The target is an acyl carrier protein from Pseudomonadota, a member of the family of small proteins that carry growing acyl chains between enzymes.

Target sequence: MEFKKTIKPFILGNYLFTEDAGALADDASLIRGGVVDSTGILELVEFLETTYGIRVEAAEMIPGNFDSIDMISAFMARKMAACVA

Starting nanobody (VHH) sequence: QVQLQESGGGLVQAGGSLRLSCAASGFTFSRMIHGWYRQAPGKEREFVAAIFVGGPLEYADSVKGRFTISRDNAKNTVYLQMNSLKPEDTAVYYCAAIDLMRSESIQYWGQGTQVTVSS

Computed backbone of the complex, before any changes:
């Protein structure tokens, strides 16, 4: 699945205020890089929930799921795996 | 009471086209993930295409560029346009409506429509 096609433009536009795909590597830390803080994570989660029609549980809001575009994409793939079973 | 009903299946020669429809009733159509799945004889059900609540589309690699999912919220209907059909596309095609915004996921499935592609 190609979740990055939706997720990366949102992060670039809403946290870095750019359309330049080269401004952020897919494996770059969003938290250590100062791109997203705790409030930004909540906004990102709301975006995913409304755009994809999913619910992100509080226990799932951890750095291992959200600290890079690669990690967010992998989280979405795991979240959607139940839809295909 | 939720109901999903597929139509548009049939027999078609390789290279041909079919359009499947899935009429939905009994739930809020625009708040659901809608998808198409297929199952060939002796195989597990596999993902074909999905349209998410906010509009993102996803396709299995095997159908990218040949199949197009769409929806018409006014008619509560999801479509699968299938072009350049191959014998390997032969399967029963199911539509599904999936609600993942609740604490327990809810899935609704149609009864399926047969698609047969002859060489």
């Amino acid at each position: 699945m190609e979740f990055k096609k939706t997720i990366k433009p949102f992060i670039l536009g809403n946290y870095l205020f750019t359309e330049d795909a080269g401004a952020l590597a897919d494996d770059a830390s969003l938290i250590r890089g100062g791109v997203v803080d705790s409030t930004g994570i909540l906004e990102l989660v709301e975006f995913l929930e409304t755009t994809y029609g999913i619910r992100v549980e509080a226990a799932e809001m951890i750095p291992g799921n959200f600290d890079s575009i690669d990690m967010i994409s992998a989280f979405m793939a795991r979240k959607m795996a139940a839809c295909v079973a | 009471q939720v109901q999903l009903q597929e139509s548009g299946g049939g027999l078609v020669q390789a290279g041909g086209s079919l359009r499947l429809s899935c009429a939905a009733s009994g739930f809020t159509f625009s708040r659901m993930i809608h998808g198409w799945y297929r199952q060939a004889p002796g195989k597990e059900r596999e993902f074909v295409a999905a349209i998410f609540v906010g509009g993102p589309l996803e396709y299995a690699d095997s159908v990218k560029g040949r199949f197009t999912i769409s929806r018409d919220n006014a008619k509560n209907t999801v479509y699968l346009q299938m072009n350049s059909l191959k014998p390997e596309d032969t399967a029963v095609y199911y539509c599904a409506a999936i609600d993942l915004m609740r604490s327990e996921s809810i899935q609704y499935w149609g009864q399926g429509t047969q698609v047969t592609v002859s060489s």

The site combines three parts of the target: the N-terminus, a helix end and loop from Thr50 to Arg55, and the C-terminal stretch from Met80 to Ala85. The starting binder meets it through CDR2, CDR3 and several framework residues. Numbering runs sequentially along each chain and follows no antibody scheme.

All structures and outcomes here come from computational modelling of the interface, not from measurement. Each design is built on and compared with the reference, the best design so far, and every replacement is in the binder.

## Design 1: Phe52→Val

Phe52→Val, in CDR2, weakens predicted binding. The phenylalanine ring lies against the target's Tyr52 and Met80, whereas with valine the model finds no reliable placement for the binder. A short, branched side chain probably cannot span those residues. The starting design remains the reference.

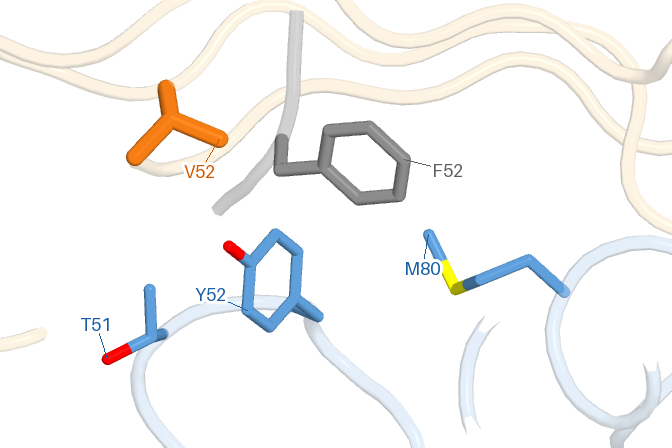
Phe52→Val near target Thr51, Tyr52 and Met80, with the old side chain gray, the new one orange and target residues blue. Each close-up shows one of several predicted models, with close polar atoms joined by dashes; the description keeps to bonds found in a majority of the models.

## Design 2: Glu58→Trp and Ser105→Arg

Together, Glu58→Trp in CDR2 and Ser105→Arg in CDR3 raise predicted affinity. Position 58 leaves the target's Glu2 for the nonpolar side chains of Ala77, Met80 and Ala81. Arg105 hydrogen-bonds to the backbone of target Cys83, where serine had no lasting contact.

The binder also shifts: its Tyr37 moves its hydrogen bond from the backbone of target Cys83 to that of Val84, and its Phe52 trades target Tyr52 for Ile54. Neither replacement can be credited alone, and both enter the new reference.

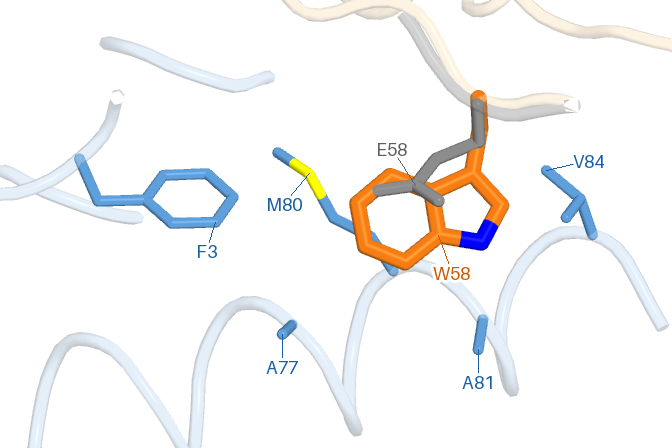
Glu58→Trp, with the binders superposed, near target Phe3, Ala77, Met80, Ala81 and Val84.

## Design 3: Ala50→Trp and Arg102→Gly

With Ala50→Trp in CDR2 and Arg102→Gly in CDR3, predicted binding is much stronger. Alanine touches only target Val84, while tryptophan covers Cys83 as well. Position 102 gives up a backbone hydrogen bond to target Arg55 and now only grazes it. The binder's Phe52 returns to target Tyr52, and its Gly54 and Pro56 regain target Thr51.

The large indole may fill space over the hydrophobic C-terminal patch, and glycine may relax CDR3, but their contributions cannot be separated. This design becomes the reference.

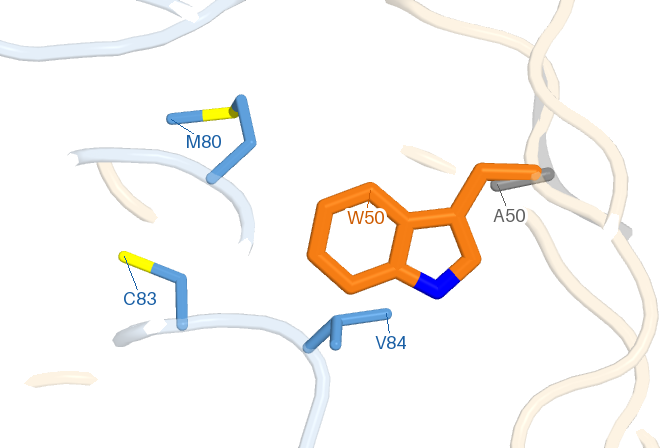
Ala50→Trp, with the binders superposed, beside target Met80, Cys83 and Val84.

## Design 4: Ser103→Asp

Ser103→Asp, in CDR3, is expected to reduce affinity and is not kept. Serine brushes target Arg55, but aspartate makes no steady contact despite its complementary charge. The backbone hydrogen bond between binder Leu100 and target Arg55 also disappears, which suggests that the loop is disturbed.

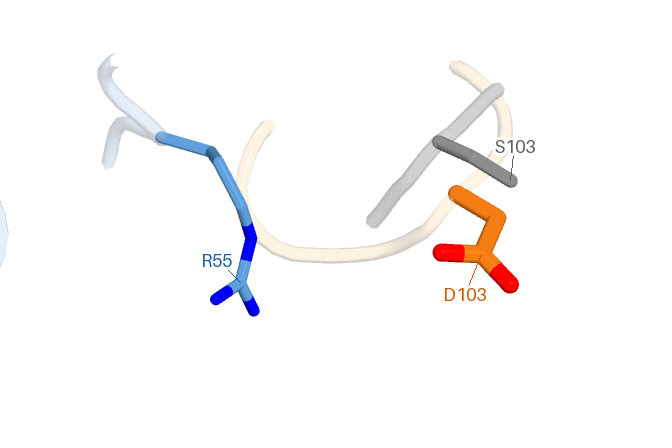
Ser103→Asp beside target Arg55.

## Design 5: Met101→Leu

Predicted affinity is much lower with Met101→Leu in CDR3. Both side chains rest on target Gly53 and Ile54. The backbone of the new leucine hydrogen-bonds to target Arg55, while binder Leu100 loses its backbone pairing with that residue. Branching may shift the loop, though the contacts hardly explain so large a drop. The reference keeps methionine.

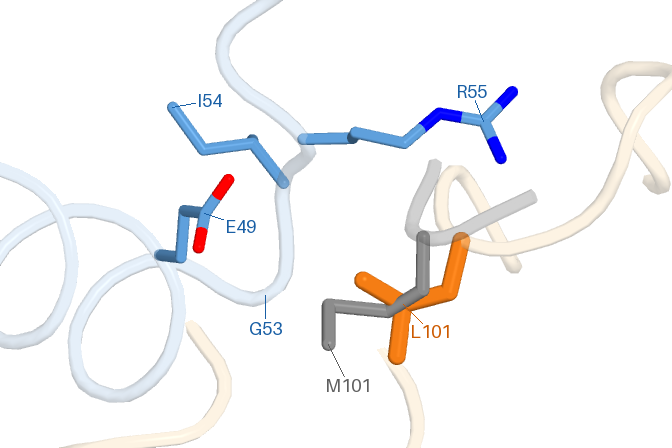
Met101→Leu near target Glu49, Gly53, Ile54 and Arg55.

## Design 6: Leu100→Asn and Met101→Glu

Combining Leu100→Asn and Met101→Glu makes the nanobody far less likely to bind, by the model, and leaves its position uncertain. In the reference, these CDR3 residues together cover target Gly53, Ile54 and Cys83. Polar side chains would probably shed water there with little in return. Neither is carried forward.

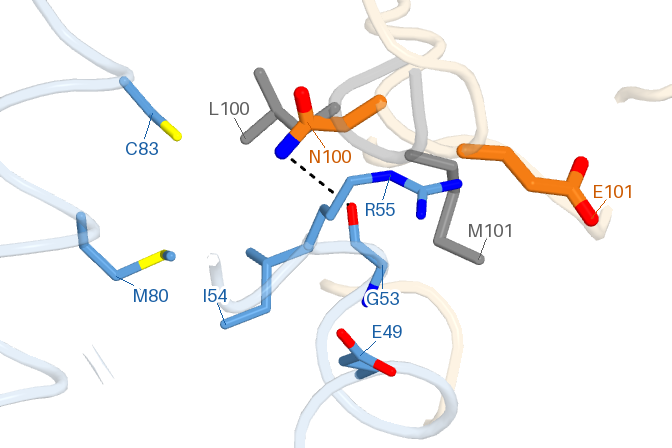
Leu100→Asn and Met101→Glu among target Gly53, Ile54, Arg55, Met80 and Cys83.

## Design 7: Phe52→Arg and Met101→Gln

Phe52→Arg with Met101→Gln greatly weakens predicted binding, so the reference stands. Phenylalanine had met target Tyr52 and Met80, and methionine target Gly53 and Ile54; the variant has no dependable pose. Charge and polarity likely suit these nonpolar contacts poorly, although either replacement could dominate.

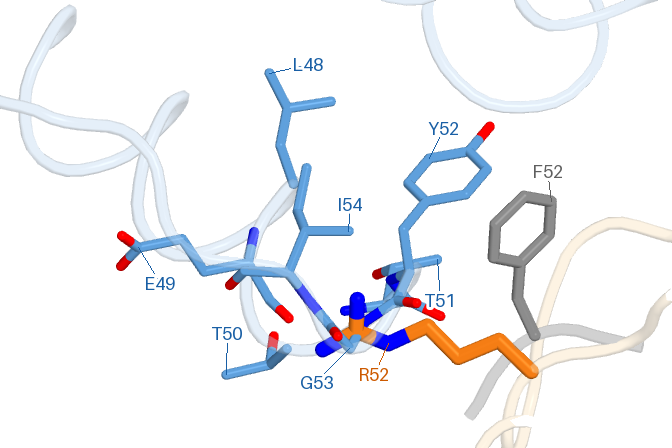
Phe52→Arg, with the binders superposed, along target Leu48 to Ile54.

## Design 8: Pro56→Ser

Pro56→Ser, in CDR2, sharply lowers predicted affinity. Proline sits against target Thr51 and Tyr52, whereas serine only skims Thr6 and Tyr52. The salt bridge from binder Lys64 to target Glu2 is lost too. Proline, which stays, plausibly supplies both a nonpolar surface and a backbone restraint that positions the following segment.

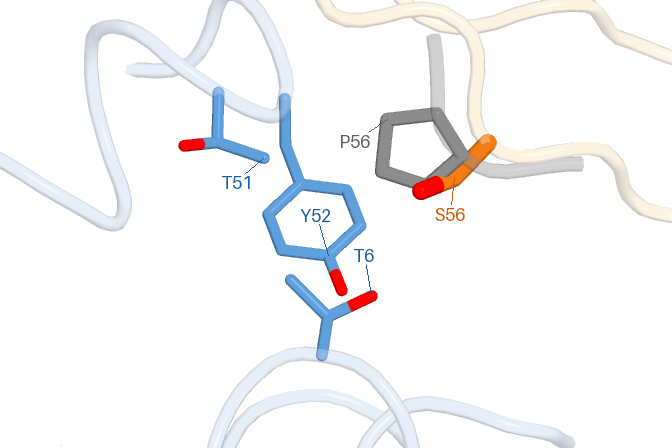
Pro56→Ser next to target Thr6, Thr51 and Tyr52.

## Design 9: Trp50→Lys and Val53→Tyr

The CDR2 pair Trp50→Lys and Val53→Tyr is expected to reduce affinity greatly. In the reference, tryptophan covers target Cys83 and Val84, and valine meets target Tyr52 and Gly53. The variant cannot be placed with confidence. Lysine may bring charge onto a hydrophobic patch, or tyrosine may crowd the helix end. Both are dropped.

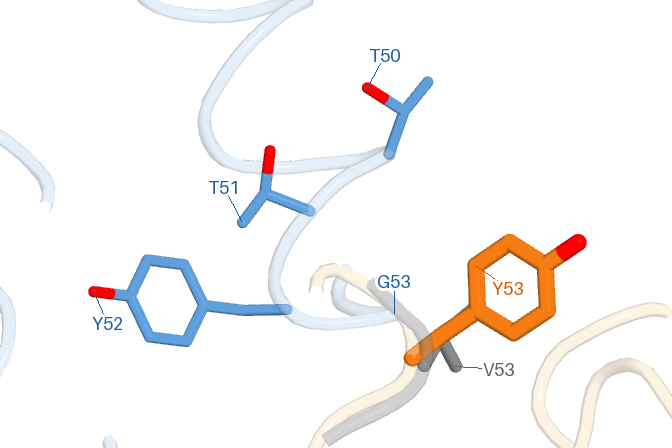
Val53→Tyr, with the binders superposed, by target Thr50, Thr51, Tyr52 and Gly53.

## Design 10: Ile33→Arg

After Ile33→Arg in CDR1, the model rates binding as far less likely. Isoleucine makes only glancing contact with target Tyr52 and Gly53, yet arginine leaves no well-defined complex. There may be no room for a long, charged side chain so close to the nonpolar contacts. Isoleucine is retained.

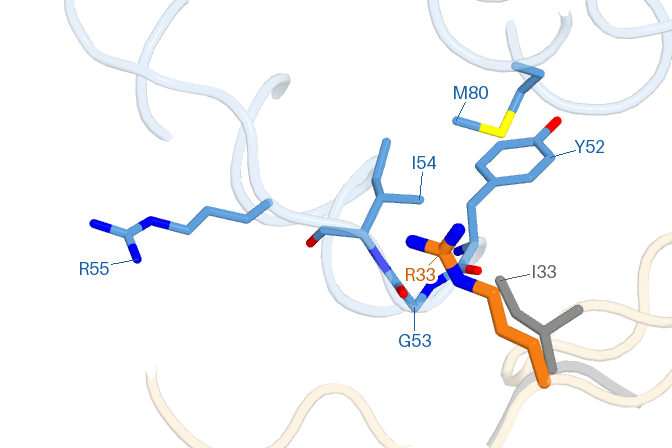
Ile33→Arg, with the binders superposed, facing target Tyr52 to Arg55 and Met80.

## Design 11: Phe52→Tyr and Val53→Tyr

Predicted binding is much weaker with Phe52→Tyr and Val53→Tyr, and the reference is unchanged. The original pair lies against target Tyr52, Gly53 and Met80, but the tyrosines yield no reliable arrangement. A buried hydroxyl at binder position 52, extra bulk at 53, or both could be responsible.

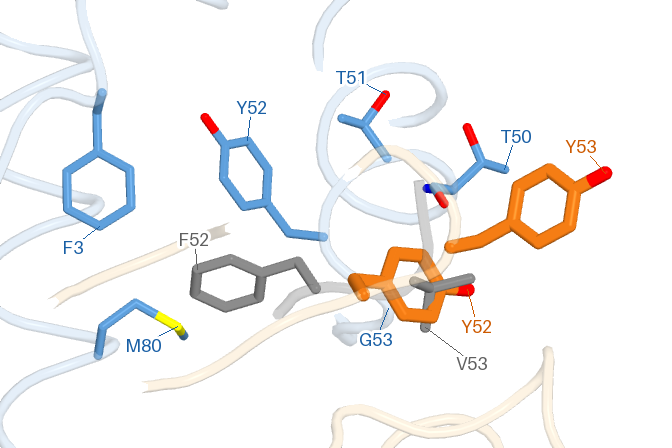
Phe52→Tyr and Val53→Tyr, with the binders superposed, near target Phe3, Tyr52, Gly53 and Met80.

## Design 12: Leu100→Thr

Leu100→Thr alone gives far lower predicted affinity and is set aside. Leucine reaches target Ile54 and Cys83 while its backbone pairs with target Arg55. With threonine, the binder's placement is unresolved. The shorter, more polar side chain probably cannot bridge the target's loop and C-terminal helix.

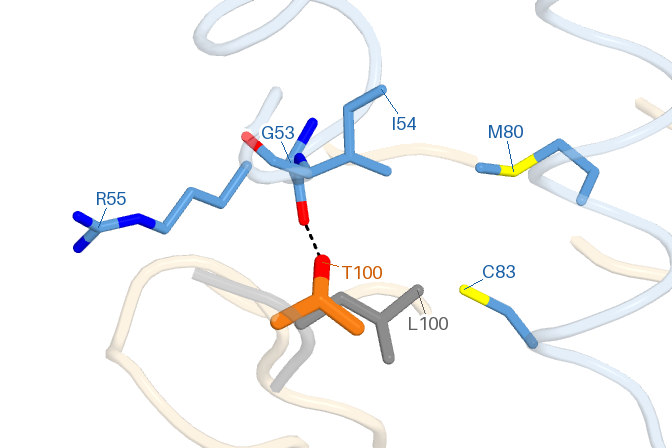
Leu100→Thr among target Gly53, Ile54, Arg55, Met80 and Cys83.

## Design 13: Phe52→Leu and Val53→Tyr

A large loss of affinity is predicted for Phe52→Leu with Val53→Tyr, and neither is kept. The reference's contacts with target Tyr52, Gly53 and Met80 give way to an uncertain pose. Leucine is hydrophobic but lacks a flat ring, and tyrosine may be too large for valine's place; this pair cannot distinguish the two explanations.

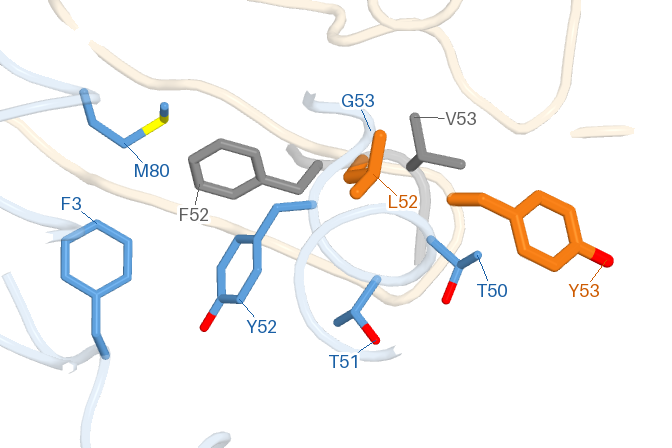
Phe52→Leu and Val53→Tyr, with the binders superposed, near target Phe3, Tyr52, Gly53 and Met80.

## Design 14: Trp58→Glu

Trp58→Glu, which restores the starting residue, strengthens predicted binding. In the reference, tryptophan lies against target Met1, Met80 and Val84. Glutamate instead runs along target Met1, Glu2 and Phe3 and hydrogen-bonds to the backbones of Glu2 and Phe3. A carboxylate suits the exposed amide groups at the start of a helix, which may explain the gain.

Elsewhere, binder Tyr37 returns its hydrogen bond to target Cys83, binder Arg105 loses its own bond there, and binder Met101 leaves target Ile54. This design becomes the reference. The gain in design 2 may therefore have come from Arg105, or Trp58 may help only before Trp50 and Gly102 are present.

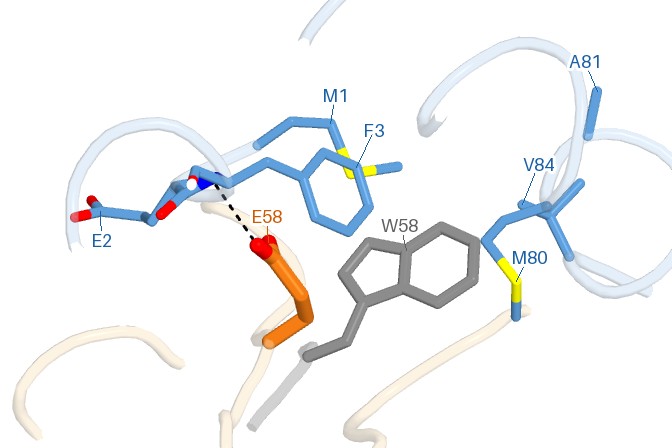
Trp58→Glu near target Met1, Glu2, Phe3, Met80 and Val84.

## Design 15: Trp50→Ala and Glu58→Asp

Trp50→Ala plus Glu58→Asp makes modelled binding much weaker, with no trustworthy pose. Alanine is unlikely to match tryptophan's coverage of target Met1, Met80, Cys83 and Val84. Aspartate keeps the charge but may fall short of the backbone at target Glu2 and Phe3. The loss cannot be apportioned, and the reference holds.

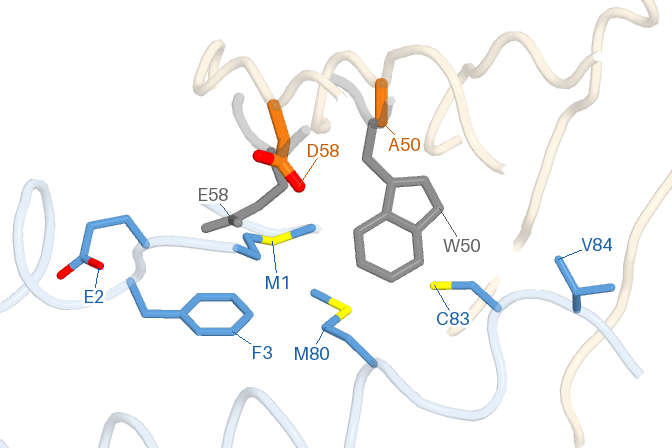
Trp50→Ala and Glu58→Asp by target Met1 to Phe3, Met80, Cys83 and Val84.

## Design 16: Gly54→Gln

Gly54→Gln, in CDR2, leaves predicted affinity about the same. The backbone hydrogen bond with target Thr51 persists, and glutamine also leans against that residue. The useful interaction here seems to belong to the main chain, which both residues provide. The reference keeps glycine.

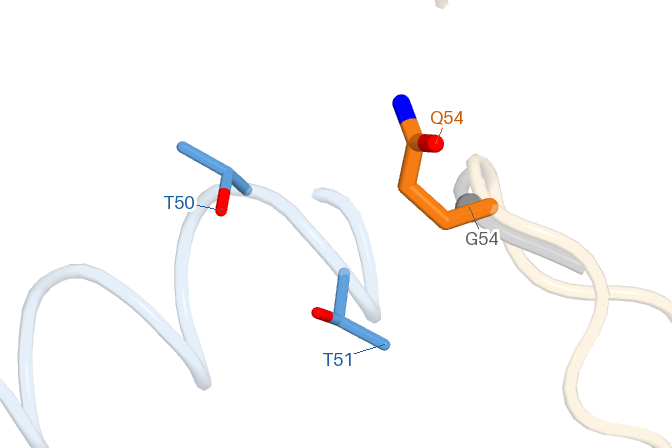
Gly54→Gln beside target Thr50 and Thr51.

## Design 17: Phe52→Ala and Leu100→Gly

With Phe52→Ala and Leu100→Gly, predicted affinity falls steeply. Alanine still touches target Tyr52 but loses Phe3 and Met80. Glycine pairs with the backbones of target Gly53 and Arg55 but lacks leucine's contacts with Ile54, Met80 and Cys83. Binder Ile33 settles onto target Tyr52 and Gly53. The added contacts apparently cannot make up for the lost hydrophobic bulk, and neither replacement is retained.

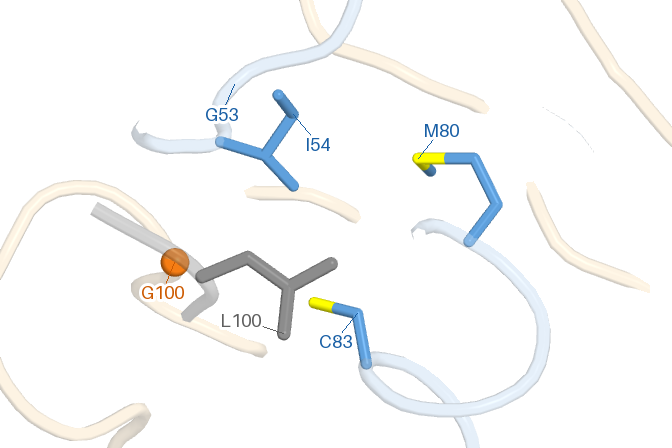
Leu100→Gly among target Gly53, Ile54, Met80 and Cys83.

## Design 18: Ile33→Glu and Leu100→Ser

Ile33→Glu together with Leu100→Ser is far less likely to bind, by the model, and has no settled pose. Leucine had rested on target Ile54, Met80 and Cys83, with isoleucine lightly touching an overlapping patch. A carboxylate and a small hydroxyl group are probably poor partners for this surface. The reference stays.

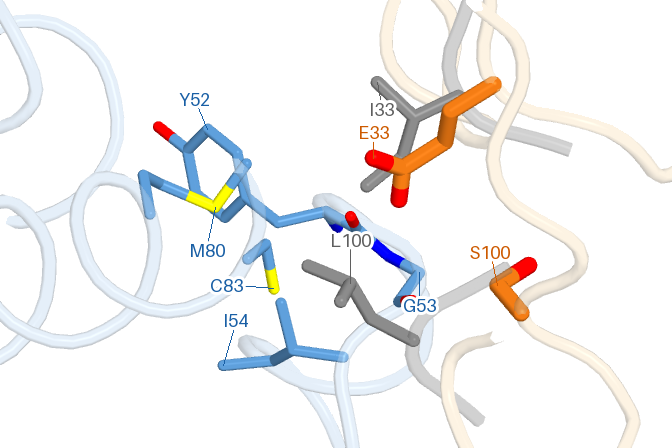
Ile33→Glu and Leu100→Ser near target Tyr52, Gly53, Ile54, Met80 and Cys83.

## Design 19: Phe52→Leu

Phe52→Leu by itself is expected to reduce affinity greatly and is not kept. The ring contacts target Phe3, Tyr52 and Met80, while the leucine variant cannot be reliably positioned. Hydrophobicity alone seems insufficient among these aromatic and sulfur-containing side chains. The loss in design 13 thus need not depend on Val53→Tyr.

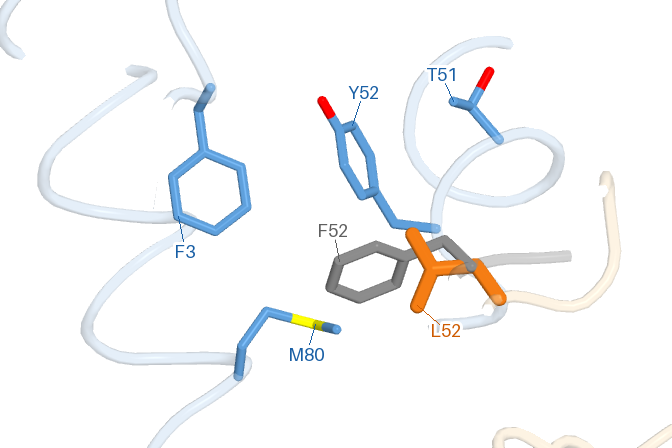
Phe52→Leu among target Phe3, Thr51, Tyr52 and Met80.

## The best design and what the target wants

Design 14 ranks highest, with a confidently modelled interface and much stronger predicted binding than the start. It differs from the start by Ala50→Trp, Arg102→Gly and Ser105→Arg.

Final sequence: QVQLQESGGGLVQAGGSLRLSCAASGFTFSRMIHGWYRQAPGKEREFVAWIFVGGPLEYADSVKGRFTISRDNAKNTVYLQMNSLKPEDTAVYYCAAIDLMGSERIQYWGQGTQVTVSS

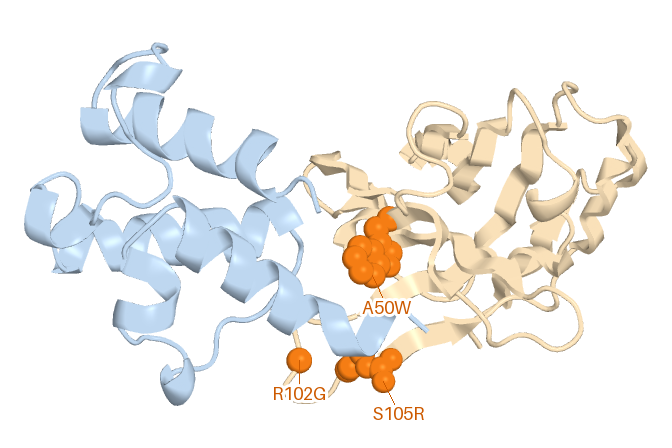
The whole final complex, with the target pale blue, the binder pale orange and the side chains that differ from the start as orange spheres.

The predictions favor a closely fitted hydrophobic center. Binder position 52 calls for phenylalanine against target Phe3, Tyr52 and Met80, and position 100 for leucine across target Ile54, Met80 and Cys83. Single replacements also support the binder's Pro56, Met101 and Ile33, all near the target's Thr51 to Ile54 stretch. Binder Trp50 is favored over target Met1, Met80, Cys83 and Val84, although it, like the binder's Val53, Gly102 and Arg105, is only ever changed alongside another residue.

Around that center, the model favors hydrogen bonds to the target's backbone: from binder Glu58 to Glu2 and Phe3, from binder Tyr37 to Cys83, and from the main chain of binder Phe47, Gly54 and Leu100 to Val84, Thr51 and Arg55, respectively. Binder Lys64 adds a salt bridge to target Glu2, and binder position 54 accepts glutamine without benefit.

In the binder, the predictions argue against charged or polar side chains in the hydrophobic center, smaller residues at 52 or 100, serine at 56, and CDR3 changes that break Leu100's backbone pairing. Even leucine in place of Phe52 or Met101 carries a large predicted cost, so side-chain shape appears to matter here along with nonpolar character.